User: The target is a four helix bundle protein from Flavobacteriia.

Target sequence: MAKIENFEDLEVWKSARILTKKVYLDFNVNKDYGFKDQIQRCSVSVMNNIAEGFCRNGDKEFHQYLKVAKASCGELKSMYYLAEDIQYINVDTAIERRLEANNLMNGIGKFMQYLRNSNKK

Starting nanobody sequence: QVQLVESGGGLVQAGGSLRLSCAASGFTFGGGYVWWYRQAPGKEREWVAAIKYSSGKTWYADSVKGRFTISRDNAKNTVYLQMNSLKPEDTAVYYCNVDIFLGPLGSTDYWGQGTQVTVSA

Modelled complex:
């Protein structure tokens, strides 16, 4: 992967970091510790799979970690439906988070396409 | 250069209407979401409407549902917010936001400078 030296420079990692902070703040005072732990771990999974995949120093391995990160965005989106249904979060915030998760998922997908195209050259 | 420019704000009496525009330059709206946010003095910025540009699917915050309509004009590379039945609580600076992938190191989060909407009683 030419000219990218640090995962901290990756836009998808920066976006994942921002979303993770929002997920933590959304449930900061929530006393359902099982739910809180699960949704917060899901958001961290996005960040960490991007970082870990980058550090593996292989495009095939990086691609596999990015698939997991992308899937974790889907899980996060799913959990915001539950959070809305059980009234842990207001409807407007739940919609916003699901769209943000979906956008990050799409961004990871486009990054995966970028990596494939770069390797074909 | 990627740029978003909002226009169409102004002073209007309660019950009135305004149409805001968000024109993009340096890129074409494509995949992803285009958002309208607003921020009233002393309050946190909140989303009010979103459109998935590729499909035209829309979402609205509860406080504006039925009164505001987000739409797009592909030929003009512009997104609109039609605001009807305006109330004093709609007074805010309105911001357009888009999230686009321009490469692994590029920013994906772009904001305009905002346009003031003031609704008098």
């Amino acid at each position: 992967m030419a000219k990218i030296e640090n995962f901290e420079d990756l836009e998808v990692w920066k976006s994942a970091r921002i979303l993770t902070k929002k997920v933590y703040l959304d449930f900061n005072v929530n006393k359902d510790y099982g739910f809180k732990d699960q949704i917060q771990r899901c958001s961290v999974s996005v960040m960490n799979n991007i970082a870990e995949g980058f550090c593996r120093n292989g495009d095939k391995e990086f691609h596999q970690y990015l698939k997991v990160a992308k899937a974790s965005c889907g899980e996060l989106k799913s959990m915001y439906y539950l959070a809305e249904d059980i009234q842990y979060i207001n409807v407007d915030t739940a919609i916003e988070r699901r769209l943000e998760a979906n956008n990050l998922m799409n961004g990871i997908g486009k990054f995966m396409q970028y990596l494939r195209n770069s390797n074909k050259k | 250069q990627v740029q978003l420019v909002e226009s169409g704000g102004g002073l209007v009496q309660a019950g009135g209407s305004l149409r805001l525009s968000c024109a993009a330059s340096g890129f074409t709206f494509g995949g992803g979401y285009v958002w309208w946010y607003r921020q009233a003095p002393g309050k946190e910025r909140e989303w009010v409407a979103a459109i998935k540009y590729s499909s035209g699917k829309t979402w609205y915050a509860d406080s504006v549902k039925g009164r505001f309509t987000i739409s797009r004009d592909n030929a003009k590379n512009t997104v609109y917010l039609q605001m009807n039945s305006l109330k004093p609580e709609d007074t805010a600076v309105y911001y357009c936001n888009v999230d686009i992938f321009l490469g692994p190191l590029g920013s994906t989060d772009y904001w305009g400078q905002g346009t003031q909407v003031t609704v008098s009683a």

Expert: Every structure and binding effect here is a computational prediction, not a measurement.

User: Numbering each chain sequentially, how would p.Asp99Leu with p.Gly106Arg in the binder's CDR3 change engagement with the target?

Expert: They strengthen predicted engagement, and this variant becomes the running best. Asp99 rests against and hydrogen-bonds to target Asn103; leucine bonds to it through its backbone. Position 106 only grazes target Glu11 either way. Binder Phe101 trades packing on target Lys110 and Phe111 for Glu11, Val12 and Ser15, while binder Trp47 loses a hydrogen bond to target Asp92. A less negative loop may suit this acidic surface, but neither replacement can take sole credit.

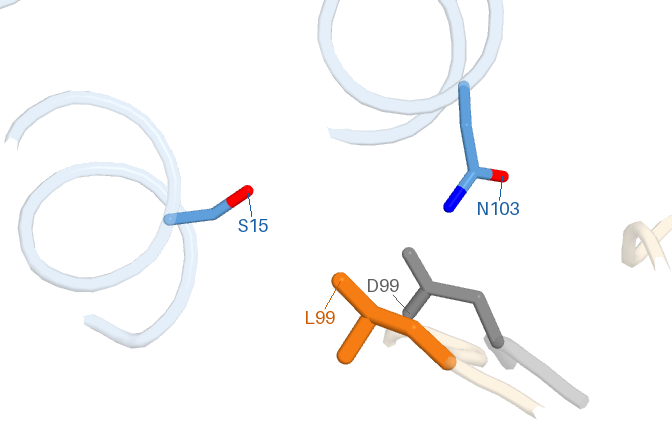
Binder p.Asp99Leu near target Ser15 and Asn103, with the old side chain gray, the new orange and target residues blue. Each close-up shows one of several predicted models, with close polar atoms joined by dashes; a bond that most other predictions lack is treated as absent in the text.

User: Classify p.Pro104Glu with p.Ser107Phe, both in CDR3, as affinity-enhancing, affinity-reducing or neutral.

Expert: Strongly affinity-reducing, by prediction, with no reliable placement on the target. Pro104 nestles against target Ile4, Phe111 and Tyr114 and makes a backbone-to-backbone hydrogen bond with Glu11. Ser107 also bonds to Glu11. Glutamate plausibly suits that hydrophobic patch poorly, and phenylalanine lacks serine's hydroxyl.

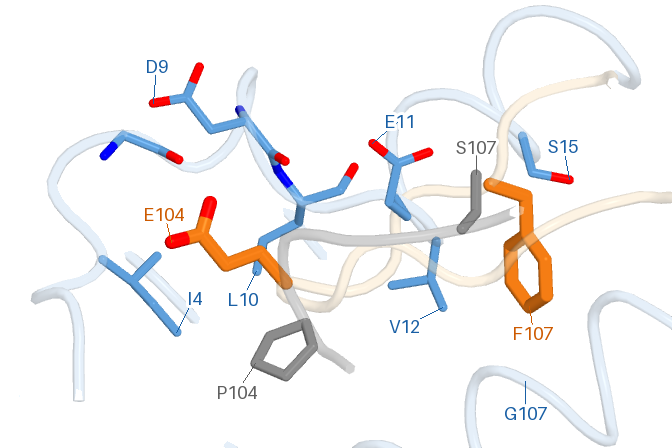
Binder p.Pro104Glu and p.Ser107Phe laid onto the earlier pose, near target Ile4, Glu11 and Ser15.

User: How does p.Leu99Val with p.Arg106Ser look for binding?

Expert: Poor; modelled binding deteriorates sharply. Val99 loses leucine's backbone bond and only brushes target Asn103, while Ser106, like arginine, skims Glu11. The binder shifts, and its Trp35 leaves target Glu96 and Glu100. Valine's branching near the backbone may disturb the loop, though losing arginine's charge could also matter.

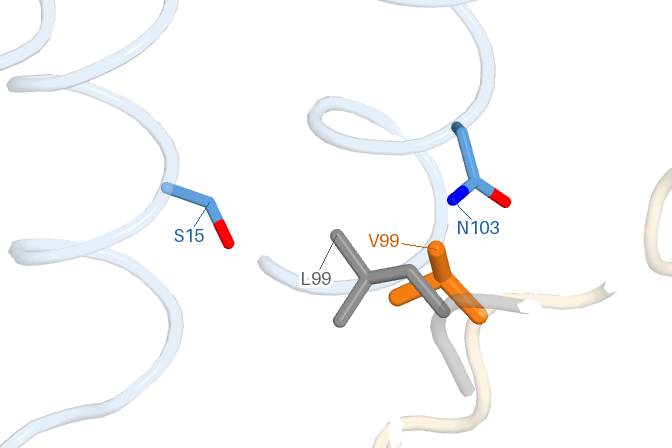
Binder p.Leu99Val near target Ser15 and Asn103.

User: Does the p.Leu99Asp and p.Pro104Arg variant hold on more tightly?

Expert: Seemingly not; its predicted grip loosens greatly, leaving its position uncertain. Leu99's bond to target Asn103 and Pro104's hydrophobic contacts are both at stake. The starting design accommodates Asp99, so suspicion falls more on swapping a compact, rigid proline for a long, charged arginine.

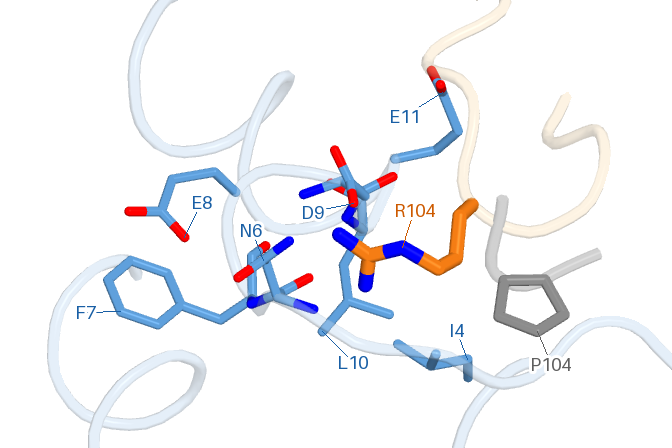
Binder p.Pro104Arg laid onto the earlier pose, near target Ile4, Asp9 and Glu11.

User: Should I expect p.Pro104Trp with p.Ser107Thr to boost binding?

Expert: No, expect a steep decline, with no dependable bound structure. Tryptophan is hydrophobic but may be too bulky for proline's place against target Ile4, Phe111 and Tyr114, and it cannot constrain the backbone as proline does. Threonine keeps a hydroxyl, but its extra methyl could crowd target Glu11.

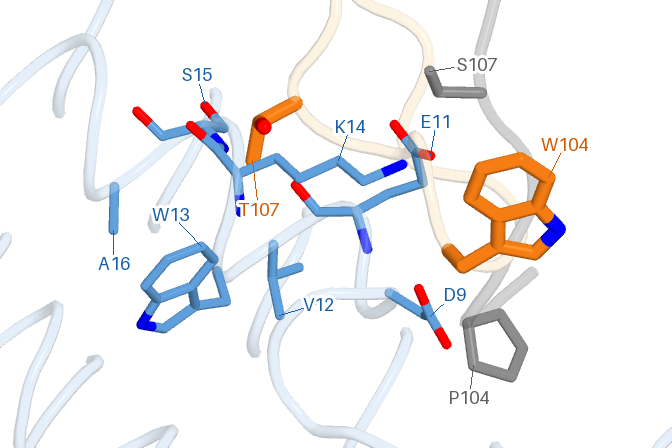
Binder p.Pro104Trp and p.Ser107Thr laid onto the earlier pose, near target Asp9, Glu11 and Ser15.

User: Is p.Phe101Arg with p.Leu105Tyr, in CDR3, a downgrade from the running best?

Expert: Yes, a large predicted downgrade, and no convincing complex emerges. Phe101 lies against target Glu11, Val12, Ser15, Leu104 and Gly107, with its backbone bonding to Lys110. Leu105 covers target Ile4, Asp9 and Leu10. Adding charge at one and polar bulk at the other probably spoils this packing.

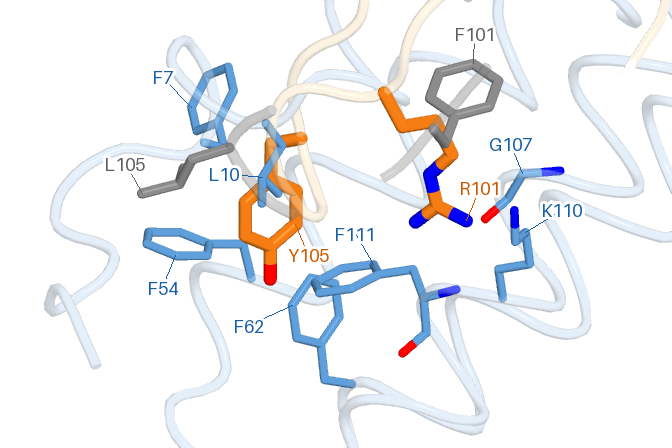
Binder p.Phe101Arg and p.Leu105Tyr laid onto the earlier pose, near target Leu10, Lys110 and Phe111.

User: How would p.Ile100Trp with p.Arg106Asn, also in CDR3, change engagement?

Expert: They weaken predicted engagement. Ile100 just reaches target Lys110, whereas tryptophan makes no lasting contact. Position 106 stays marginal to Glu11. In CDR1, Tyr33 loses its hydrogen bond to target Asn102 and Trp35 its contact with Glu96. The replaced residues' own contacts do little to explain the drop.

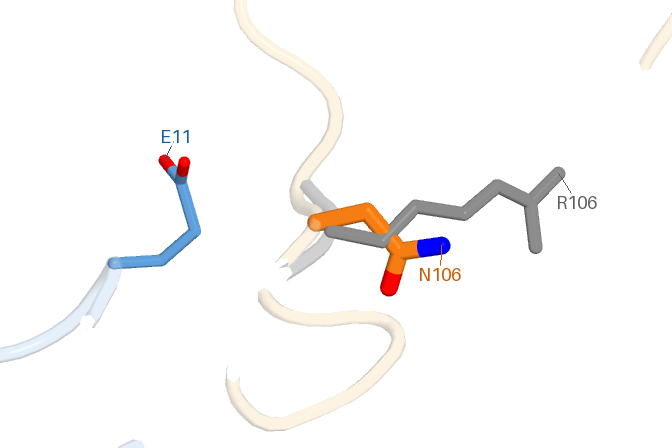
Binder p.Arg106Asn near target Glu11.

User: How would you classify p.Tyr33Trp in CDR1 with p.Ala50Gly in CDR2?

Expert: Markedly affinity-reducing in the predictions. Tyr33 contacts target Leu99, Asn102 and Asn103; tryptophan keeps only Asn103. Gly50 loses alanine's faint touch on target Leu99. Binder Trp47 gains contact with that leucine and binder Asp62 with Val91, but Trp35 leaves Glu96 and the binder's Leu99 loses its bond to Asn103. Altered packing around target Leu99 may be responsible.

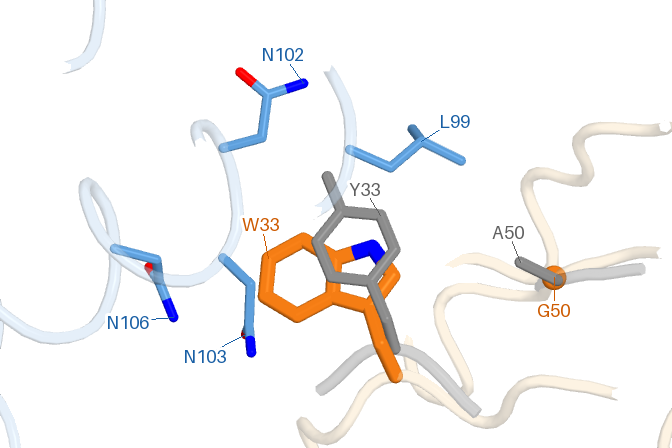
Binder p.Tyr33Trp and p.Ala50Gly near target Leu99, Asn102 and Asn103.

User: How does p.Tyr33Arg with p.Ser107Thr look?

Expert: Very poor; predicted binding falls away, with no settled position on the target. Charged arginine is probably a worse neighbor for target Leu99 than tyrosine's ring. Threonine could also disturb the bond from position 107 to target Glu11, so the cause is ambiguous.

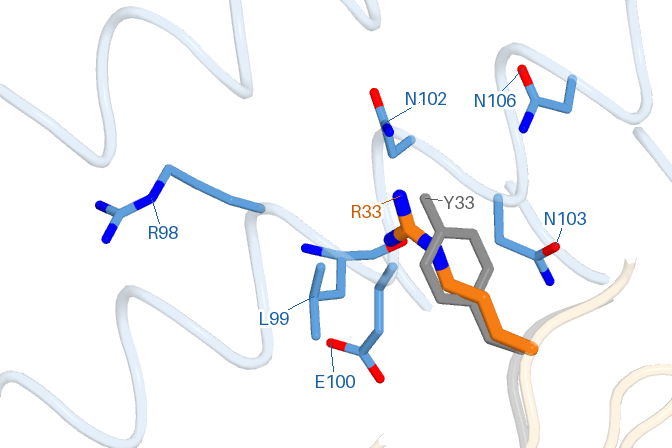
Binder p.Tyr33Arg laid onto the earlier pose, near target Arg98, Leu99 and Asn102.

User: Does the variant with p.Trp35Tyr in CDR1 and p.Trp59Ile in CDR2 hold on more tightly?

Expert: Seemingly not; its computed grip is far weaker and its placement doubtful. Trp35 spans target Glu96, Leu99 and Glu100, while Trp59 covers Ile95 and Leu99. Smaller side chains likely leave this hydrophobic stretch of helix poorly covered.

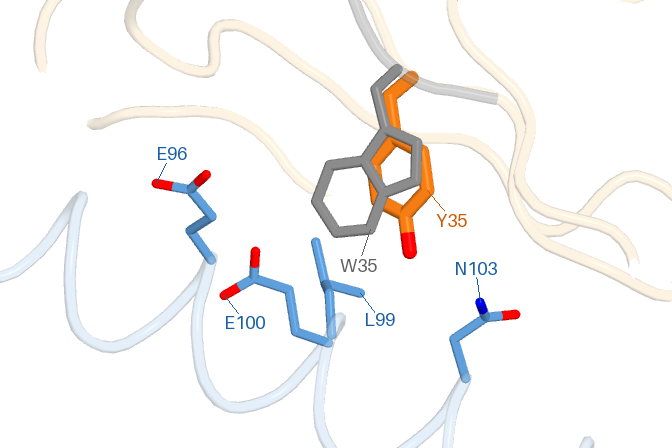
Binder p.Trp35Tyr near target Glu96, Leu99 and Glu100.

User: Should I expect a boost from p.Ala50Arg with p.Gly103Val in CDR3?

Expert: No, expect a large decline and no trustworthy pose. Ala50 lightly touches target Leu99, and Gly103 lightly touches Glu11. Light contact need not mean spare room: arginine may crowd the interface, and valine may forbid a backbone shape that glycine allows.

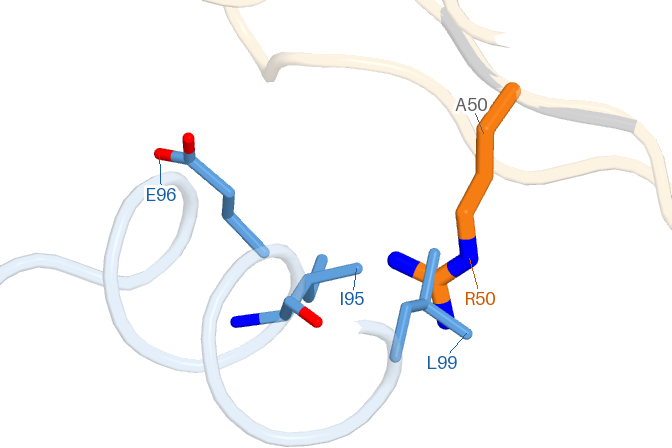
Binder p.Ala50Arg laid onto the earlier pose, near target Ile95, Glu96 and Leu99.

User: Would p.Pro104Arg with p.Arg106Gly count as a downgrade?

Expert: Yes, a major predicted downgrade, without a credible bound arrangement. Arg106 hardly meets target Glu11, and the starting design accommodates glycine there. Losing Pro104's fit against target Ile4, Phe111 and Tyr114 is the likelier cause.

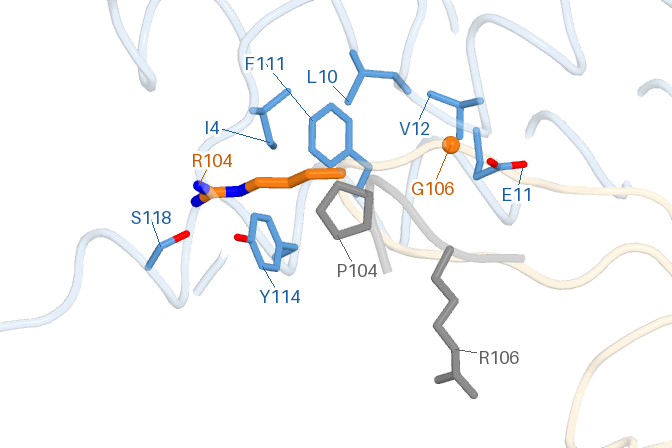
Binder p.Pro104Arg and p.Arg106Gly laid onto the earlier pose, near target Ile4, Phe111 and Tyr114.

User: How would p.Ala50Gly with p.Ser107Thr change engagement?

Expert: They greatly weaken modelled engagement, leaving the pose unresolved. Glycine removes a methyl beside target Leu99, and threonine adds one where Ser107 bonds to target Glu11. Each also appears in other unfavorable pairs, suggesting little tolerance, but neither is tested alone.

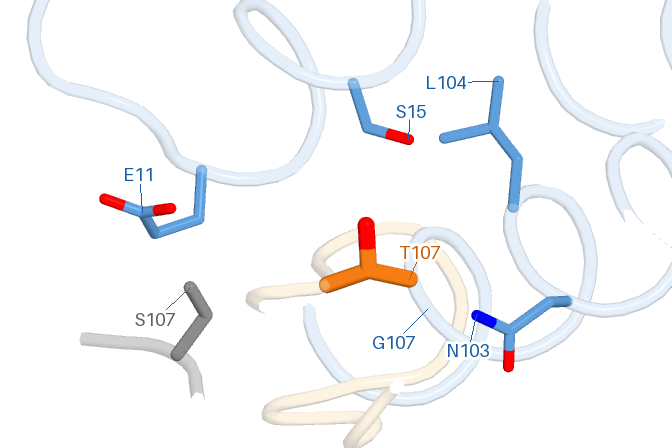
Binder p.Ser107Thr laid onto the earlier pose, near target Glu11 and Ser15.

User: Which class does p.Tyr33Ile with p.Ile100Leu fall into?

Expert: Affinity-enhancing, by prediction, so it becomes the running best. Ile33 keeps tyrosine's contact with target Leu99 but gives up Asn102 and Asn103. Leu100 lacks even isoleucine's slight touch on Lys110. Binder Trp47 regains its bond to target Asp92's backbone, while Trp35 leaves Glu100 and Tyr37 loses its bond to Glu96. A compact hydrophobic side chain may fit target Leu99 better, though the contacts do not fully explain the gain or separate the replacements.

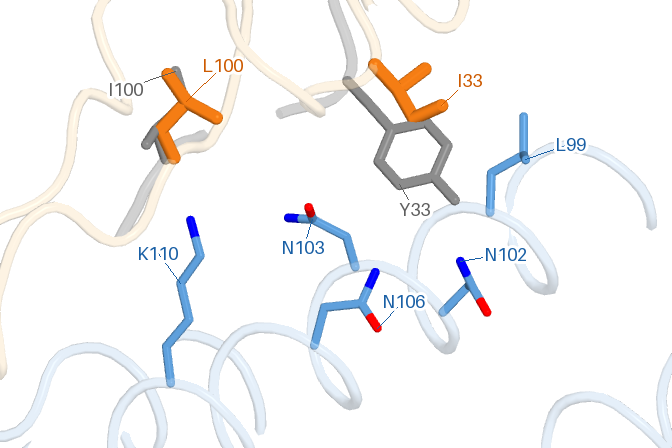
Binder p.Tyr33Ile and p.Ile100Leu near target Leu99, Asn102 and Lys110.

User: How does p.Ile33Thr with p.Phe101Thr look for binding?

Expert: Poor; predicted binding drops steeply, and the binder has no clear placement. Small, polar threonine probably cannot replace either Ile33 against target Leu99 or Phe101's broad coverage of Glu11, Val12, Ser15, Leu104 and Gly107.

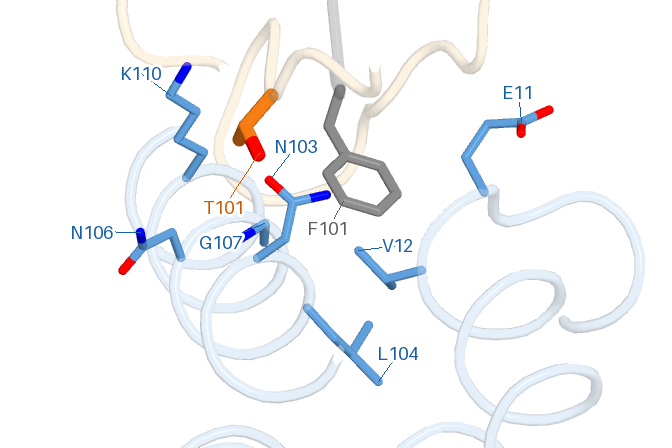
Binder p.Phe101Thr laid onto the earlier pose, near target Val12, Leu104 and Gly107.

User: Which design is best overall?

Expert: The one carrying p.Tyr33Ile, p.Asp99Leu, p.Ile100Leu and p.Gly106Arg. Its predicted binding is far better than the starting design's, with a confidently modelled interface.

Final sequence: QVQLVESGGGLVQAGGSLRLSCAASGFTFGGGIVWWYRQAPGKEREWVAAIKYSSGKTWYADSVKGRFTISRDNAKNTVYLQMNSLKPEDTAVYYCNVLLFLGPLRSTDYWGQGTQVTVSA

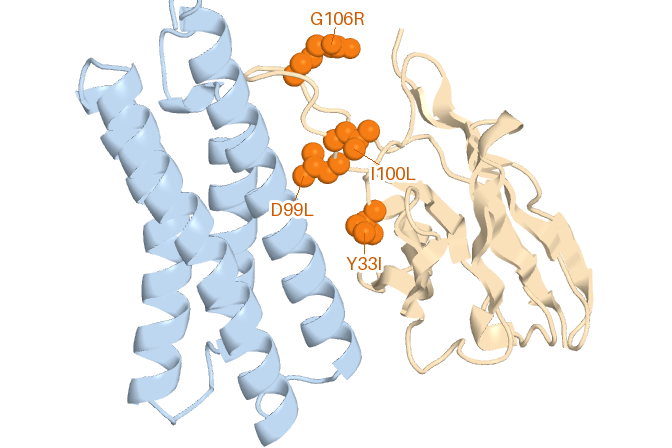
The final complex, with the target pale blue, the binder pale orange and side chains that differ from the start as orange spheres.

User: What does this target want from a binder?

Expert: The predictions favor hydrophobic cover over two patches. Around target Ile95, Glu96 and Leu99, that means binder Ile33 and the broad rings of Trp35, Trp47 and Trp59, with small Ala50 alongside. Framework Trp47 and Asp62 also hydrogen-bond to target Asp92.

At the other patch, they favor aromatic Phe101 against target Val12 and Leu104, rigid Pro104 against Ile4, Phe111 and Tyr114, and aliphatic Leu105 against Ile4 and Leu10. Ser107's small hydroxyl side chain and Pro104's backbone bond to target Glu11, while the binder's Leu99 backbone bonds to Asn103.

They disfavor replacing Pro104, putting charged or small polar side chains at binder positions 33 and 101, shrinking Trp35 and Trp59, and adding bulk at Gly103 or Ser107. Because every step pairs replacements, each single-position preference remains an inference.